The binder covers a surface of the DUF6894 domain-containing protein from Bradyrhizobium where a helix lies alongside several strands and their adjoining loops. The binder is a nanobody (VHH), with residues numbered sequentially along each chain and not by an antibody scheme. All structures and outcomes here are computed predictions, not measurements.

Target sequence: MTRYSFKISNGGDFSDSEELPNDQEAWHQALRTVRDIESTLNPNGGDWSLVVHREGDPLYRIDVRAQKLN

Starting nanobody: QVQLQESGGGLEQAGDSLRLSCAASGLTLSKYNMGWFRQAPGKEREFVAYITASGGLTYYTNSVKGRFTISRDNAKNTVYLQMNSLKPEDTAVYYCARQPYVDFQTLTFSPEYWGQGTQVTVSS

A model of the two together, with the target as the first chain:
């Protein structure tokens, strides 16, 4: 088991840490977390990122941008 | 009609621990992001804790960080708030809330609706 942290970039203190067996499981958890948050995104859109660290080192980043164009 | 049922409130002394539960009828809670809010006498309802549907992210208001833990149990269709090291300032009605919309620019949470609440009272 390895410790991973999941943090929202530009989101203040949004973070959680979890013990997961490997990087592949950490990637799957990151994808689920982004999907969960997208279901309640502010209706005016926004930009945010989820950053995953493995034992304190950066591992993954998912960037999300939602814009209302008119 | 969806209803949220909070339970587990009570009278405690400072330093005690208490666990609140939130169950729903008419929906599967594991599909929703969930939160806890509280309202002290004479004050506005305030955000306490948030958890995503998959449980991959939690967030807490600063006054409860390190003391309170939000969690979920999909097998029991229940969301919990574990409250440790209780303080008199934690005295409030605690509300479970479904699907708070999140604004990351303002760090605000706006739930679709919440339950009837459960009273927590902490004496010094």

Each candidate adds mutations to the working design, the best one so far, and is compared with it. The starting nanobody has no reliably modelled position on the target.

According to the structural model, Y50L+L107F decreases binding to the target. The pair trades an aromatic ring for a branched chain in CDR2 and does the reverse in CDR3. Neither version docks convincingly, so contacts cannot explain the decline.

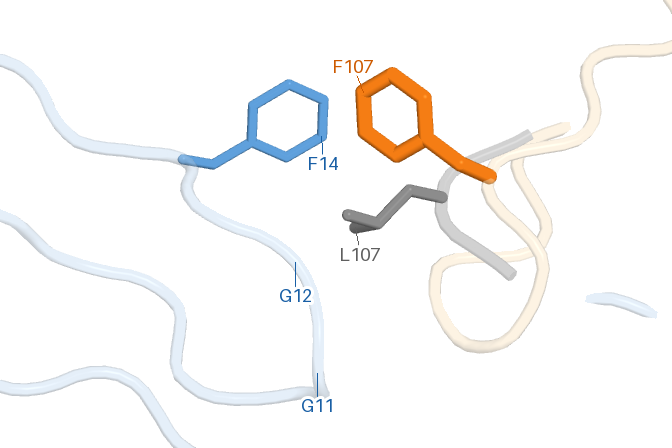
L107F beside target Gly11, Gly12 and Phe14, with the old side chain in gray, the new one in orange and target residues in blue. In every panel, a dashed line is a polar contact in that particular model; the discussion ignores those that don't recur across predictions.

In terms of binding the target, Y101Q presumably leaves the nanobody about on par with the working design. A flexible amide replaces a CDR3 ring, but the placement stays uncertain and Tyr101 is kept.

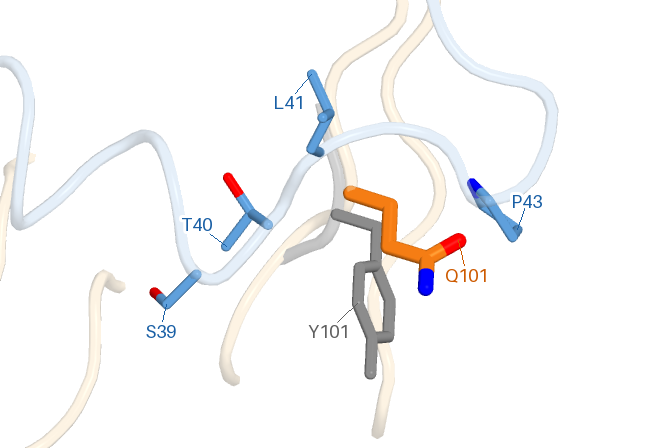
Y101Q with target Ser39, Thr40, Leu41 and Pro43.

Variant Y59R is predicted to behave as a compromised binder. It puts a positive charge in place of a CDR2 aromatic ring. With no dependable complex before or after, the cause is unclear.

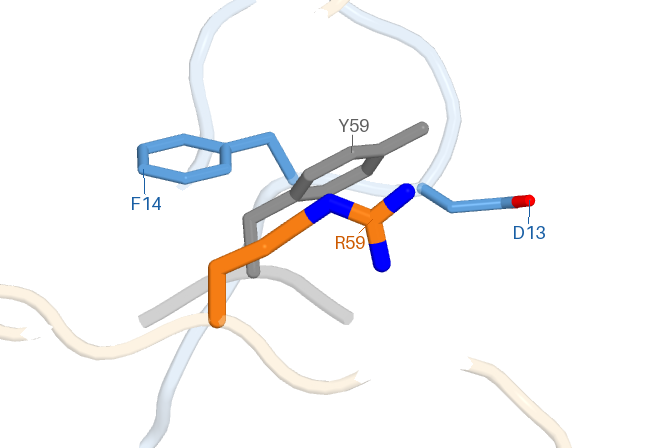
Y59R with target Asp13 and Phe14.

Relative to the working design, T52S+Y101L is expected to make a poorer binder. CDR2 loses a methyl group and CDR3 exchanges a ring for an aliphatic chain. The docking remains unresolved, and neither mutation can be singled out.

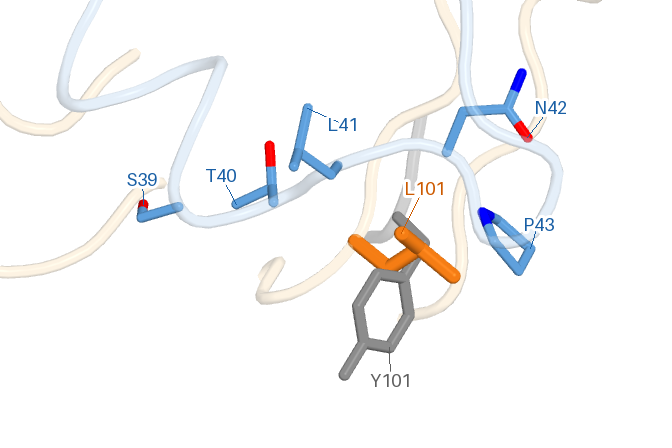
Y101L with target Ser39, Thr40, Leu41, Asn42 and Pro43.

The structural model indicates that T58R increases binding, and the nanobody now takes up a well-defined position. Arg58, in CDR2, forms salt bridges with target Asp16 and Glu18. It also rests against Asp16 and hydrogen-bonds to it through the backbone. These acids sit two apart on a strand, where side chains point the same way. A long, positively charged arginine can reach both as threonine cannot, which probably anchors the loop. T58R enters the working design.

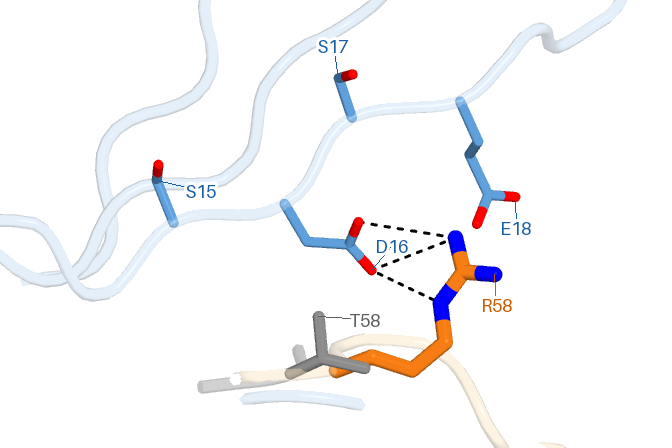
T58R with target Ser15, Asp16, Ser17 and Glu18.

For binding the target, R58D+Y59F is presumably inferior to the working design. Asp58 keeps the backbone hydrogen bond to target Asp16, but loses the salt bridges and brings a negative charge to an acidic patch. Where Tyr59 lay against target Asp13 and Phe14, Phe59 meets Ile8, Phe14 and Ser15. Nearby contacts shift too, and binder Gly56 loses its hydrogen bond to target Gln29. Charge reversal is a likely cause, though the missing tyrosine hydroxyl may contribute.

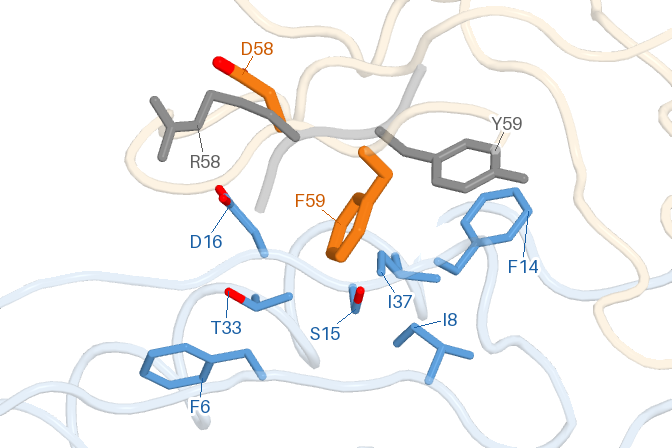
R58D+Y59F with target Phe6, Ile8, Phe14, Ser15, Asp16, Thr33 and Ile37.

Variant G56L+Y59D behaves in the model as a severely compromised binder, with no trustworthy placement. In the working design, the Gly56 backbone bonds to target Gln29 and Tyr59 covers target Asp13 and Phe14. An aspartate at 59 could repel Asp13 while uncovering Phe14, and leucine at 56 could sit poorly against a polar stretch of helix. The pair does not separate these possibilities.

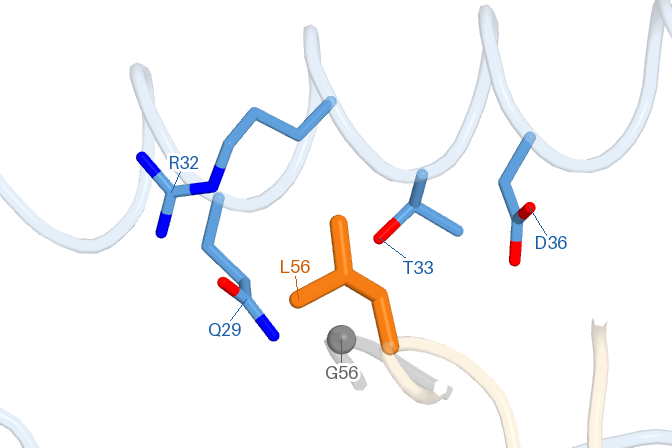
G56L with target Gln29, Arg32, Thr33 and Asp36.

Compared with the working design, L57F gives a better predicted binder. Leu57 in CDR2 touches target Phe14 and Thr33. Phe57 keeps both and extends to Phe6, Ser15 and Asp16, spanning the space between strands and helix. The broader ring seems to fill this partly aromatic site more completely, outweighing a lost contact between binder Thr52 and target Ile37. L57F is carried forward.

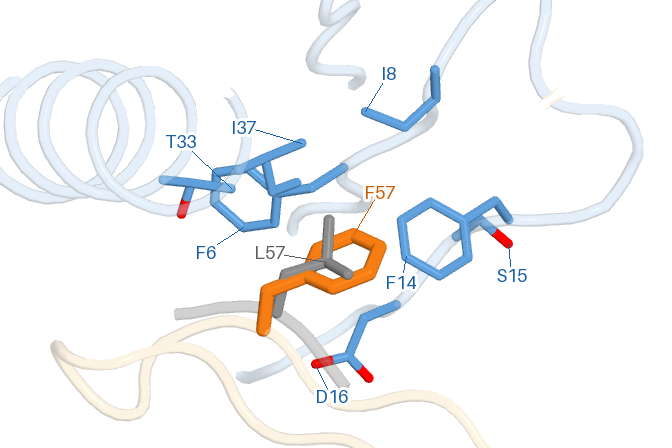
L57F with target Phe6, Ile8, Phe14, Ser15, Asp16, Thr33 and Ile37.

According to the model, N33H sharply decreases binding. Asn33 in CDR1 leans on target Asp36 and hydrogen-bonds to its backbone. His33 does the same and also reaches Thr40, while CDR2 picks up some new contacts. However, binder Gln99 loses its hydrogen bond to target Ser39 and its contact with Thr40, and binder Tyr50 leaves target Phe14. The bulkier ring may displace its neighbors at the end of the helix.

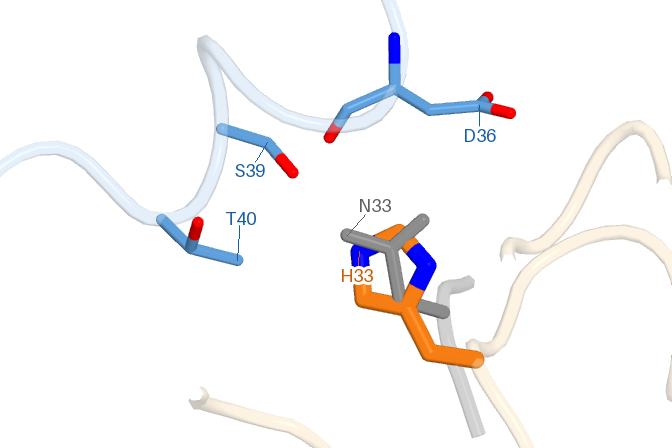
N33H with target Asp36, Ser39 and Thr40.

As a binder of the target, G56E+Y101Q is presumably superior to the working design. Glu56 retains the backbone bond to target Gln29, and its side chain lies along Gln29 and Arg32, forming a salt bridge with the latter. Binder Ser54 gives up its own contact with Arg32. In CDR3, Tyr101 rested on target Thr40, whereas Gln101 only grazes Thr40, Leu41 and Pro43. The new charge pair is the more plausible source of the gain, but G56E is not tested alone. Both mutations are kept.

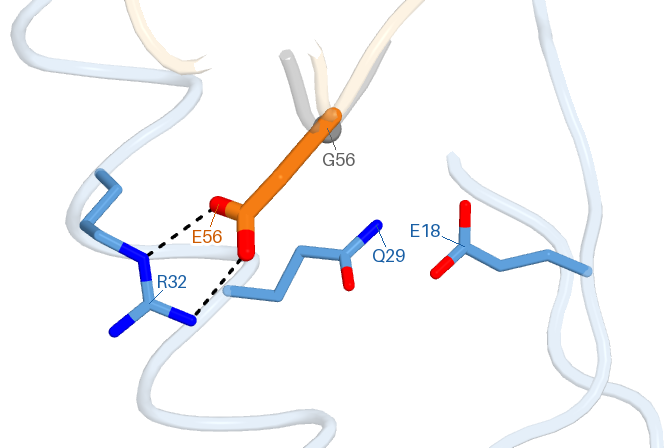
G56E with target Glu18, Gln29 and Arg32.

Variant A53H+Y59L is modelled as a badly compromised binder, and its position on the target becomes uncertain. Ala53 in CDR2 only brushes target Asp36, so a histidine might crowd the helix. Leucine at 59 removes the flat ring that covered target Asp13 and Phe14. Either could be responsible, although every candidate that replaces Tyr59 fares worse.

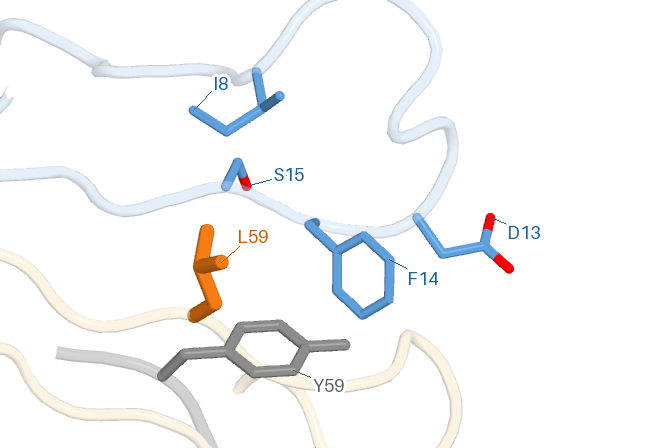
Y59L with target Ile8, Asp13, Phe14 and Ser15.

Relative to the working design, N33H+A53N makes a much poorer binder in the prediction. His33 gives up the asparagine's bond to the backbone of target Asp36, instead bonding to Ser39 and touching Thr40. Asn53, like alanine, hardly reaches Asp36. Despite gains elsewhere, binder Gln99 again loses its bond to Ser39, and binder Ser54 loses its backbone bond to Asp36. This resembles the result for N33H alone and suggests that histidine disturbs the hydrogen bonding along the helix.

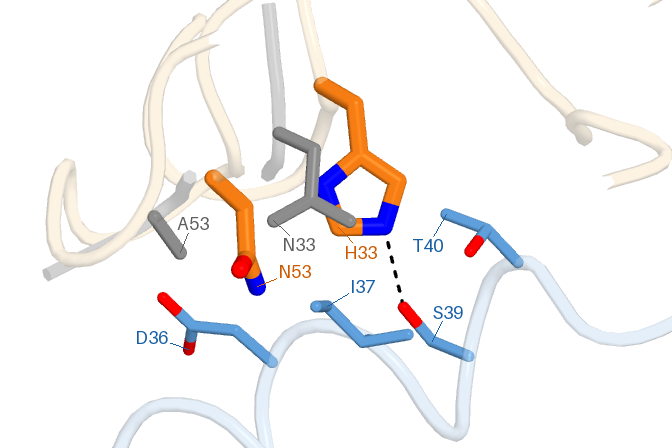
N33H+A53N with target Asp36, Ile37, Ser39 and Thr40.

In the structural model, E56W greatly decreases binding. Trp56 still lies against target Gln29 and Arg32, but both the salt bridge and the backbone hydrogen bond disappear. New contacts elsewhere, including a salt bridge from framework Lys65 to target Asp13, do not compensate. This part of the helix appears to reward polar pairing more than a large covering ring.

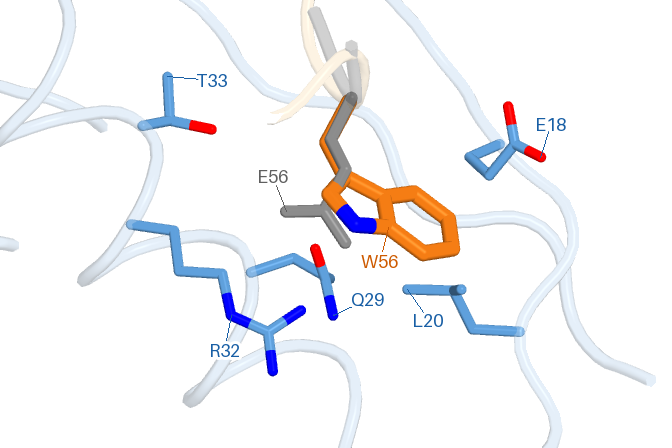
E56W with target Glu18, Leu20, Gln29, Arg32 and Thr33.

In terms of binding, F57Y+F104Y is presumably far inferior to the working design, and the model can no longer place it reliably. Each mutation adds a hydroxyl to a well-surrounded ring. Phe57 sits between the target's strands and helix, while Phe104 in CDR3 nestles among target Ile8, Gly11, Phe14, Ile37, Leu41 and Trp48. Burying a hydroxyl without room or a bonding partner is costly, which could explain the result at either site or both.

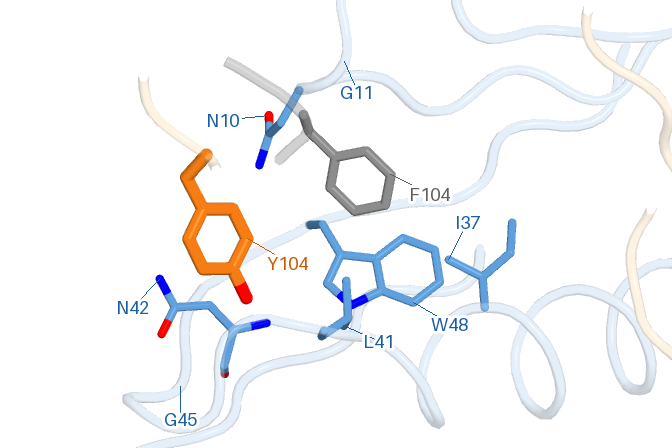
F104Y, with the variant laid onto the earlier design's pose, beside target Asn10, Gly11, Ile37, Leu41, Asn42, Gly45 and Trp48.

Variant F104L+E112D is predicted to behave as an improved binder. Leu104 keeps the phenylalanine's contacts with target Ile8, Gly11, Phe14, Leu41 and Trp48, adds Asn10 and releases Ile37, which binder Phe57 now reaches. The branched side chain may suit this hydrophobic pocket better than a rigid ring. Position 112, also in CDR3, makes no lasting target contact as either acid. That points toward F104L, though an indirect effect of E112D cannot be excluded. Both join the working design.

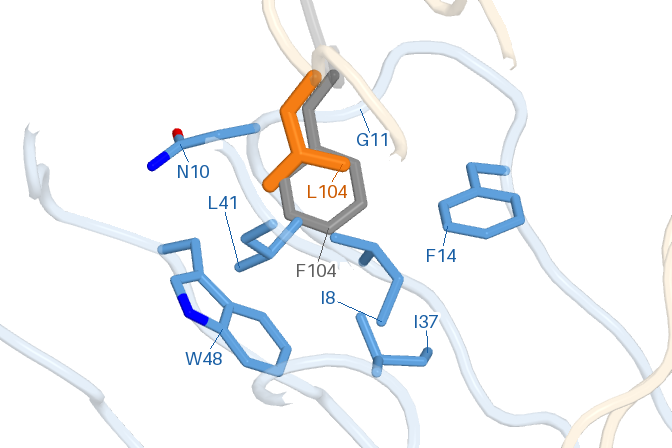
F104L with target Ile8, Asn10, Gly11, Phe14, Ile37, Leu41 and Trp48.

Against the working design, L104V is expected to give a poorer binder. Val104 still touches target Ile8, Phe14 and Trp48, but loses Asn10, Gly11 and Leu41. Binder Phe57 also leaves target Ile37, and binder Gln99 leaves Ser39 and Thr40. Binder Gln105 gains a hydrogen bond to the backbone of target Asp47, apparently too little to offset these losses. Valine, one carbon smaller, probably underfills the pocket, and Leu104 stays.

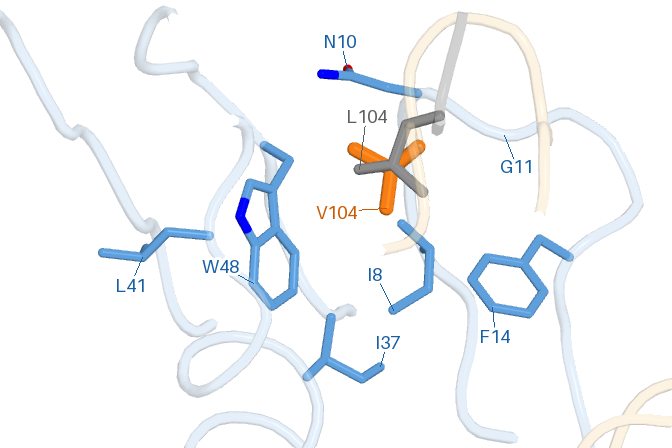
L104V with target Ile8, Asn10, Gly11, Phe14, Ile37, Leu41 and Trp48.

The best design overall carries G56E+L57F+T58R+Y101Q+F104L+E112D. It is predicted to bind far better than the starting nanobody, with a confidently modelled interface.

Final nanobody: QVQLQESGGGLEQAGDSLRLSCAASGLTLSKYNMGWFRQAPGKEREFVAYITASGEFRYYTNSVKGRFTISRDNAKNTVYLQMNSLKPEDTAVYYCARQPQVDLQTLTFSPDYWGQGTQVTVSS

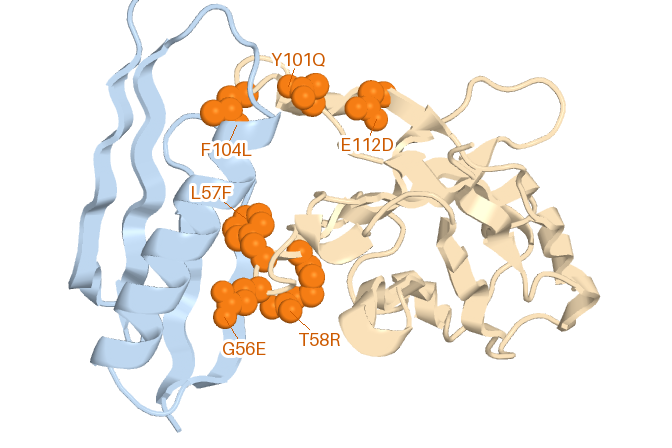
The whole final complex, with the target in pale blue, the binder in pale orange and side chains that differ from the start as orange spheres.

The predictions favor a hydrophobic core bordered by matched charges. Target Phe14 is the center, contacted by binder Tyr50, Phe57, Tyr59, Val102, Leu104, Leu107 and Phe109. Position 57 does best with phenylalanine bridging strands and helix. Position 104 favors a nonpolar side chain of about leucine's size in the pocket lined by target Ile8, Leu41 and Trp48.

Around that core, the model favors arginine at binder position 58 for target Asp16 and Glu18, and glutamate at 56 for target Arg32. Tyr59 is worth retaining, as it hydrogen-bonds to target Asp13 in the final complex, where binder Lys65 adds a salt bridge. Along the helix, the polar binder residues Asn33 and Ser54 bond to target Asp36, and Gln99 bonds to Ser39.

The predictions argue against histidine at 33, tryptophan at 56 and valine at 104. An acid at 58, added bulk at 53 and hydroxyls on the rings at 57 and 104 also look unfavorable, although those appear only in paired mutations.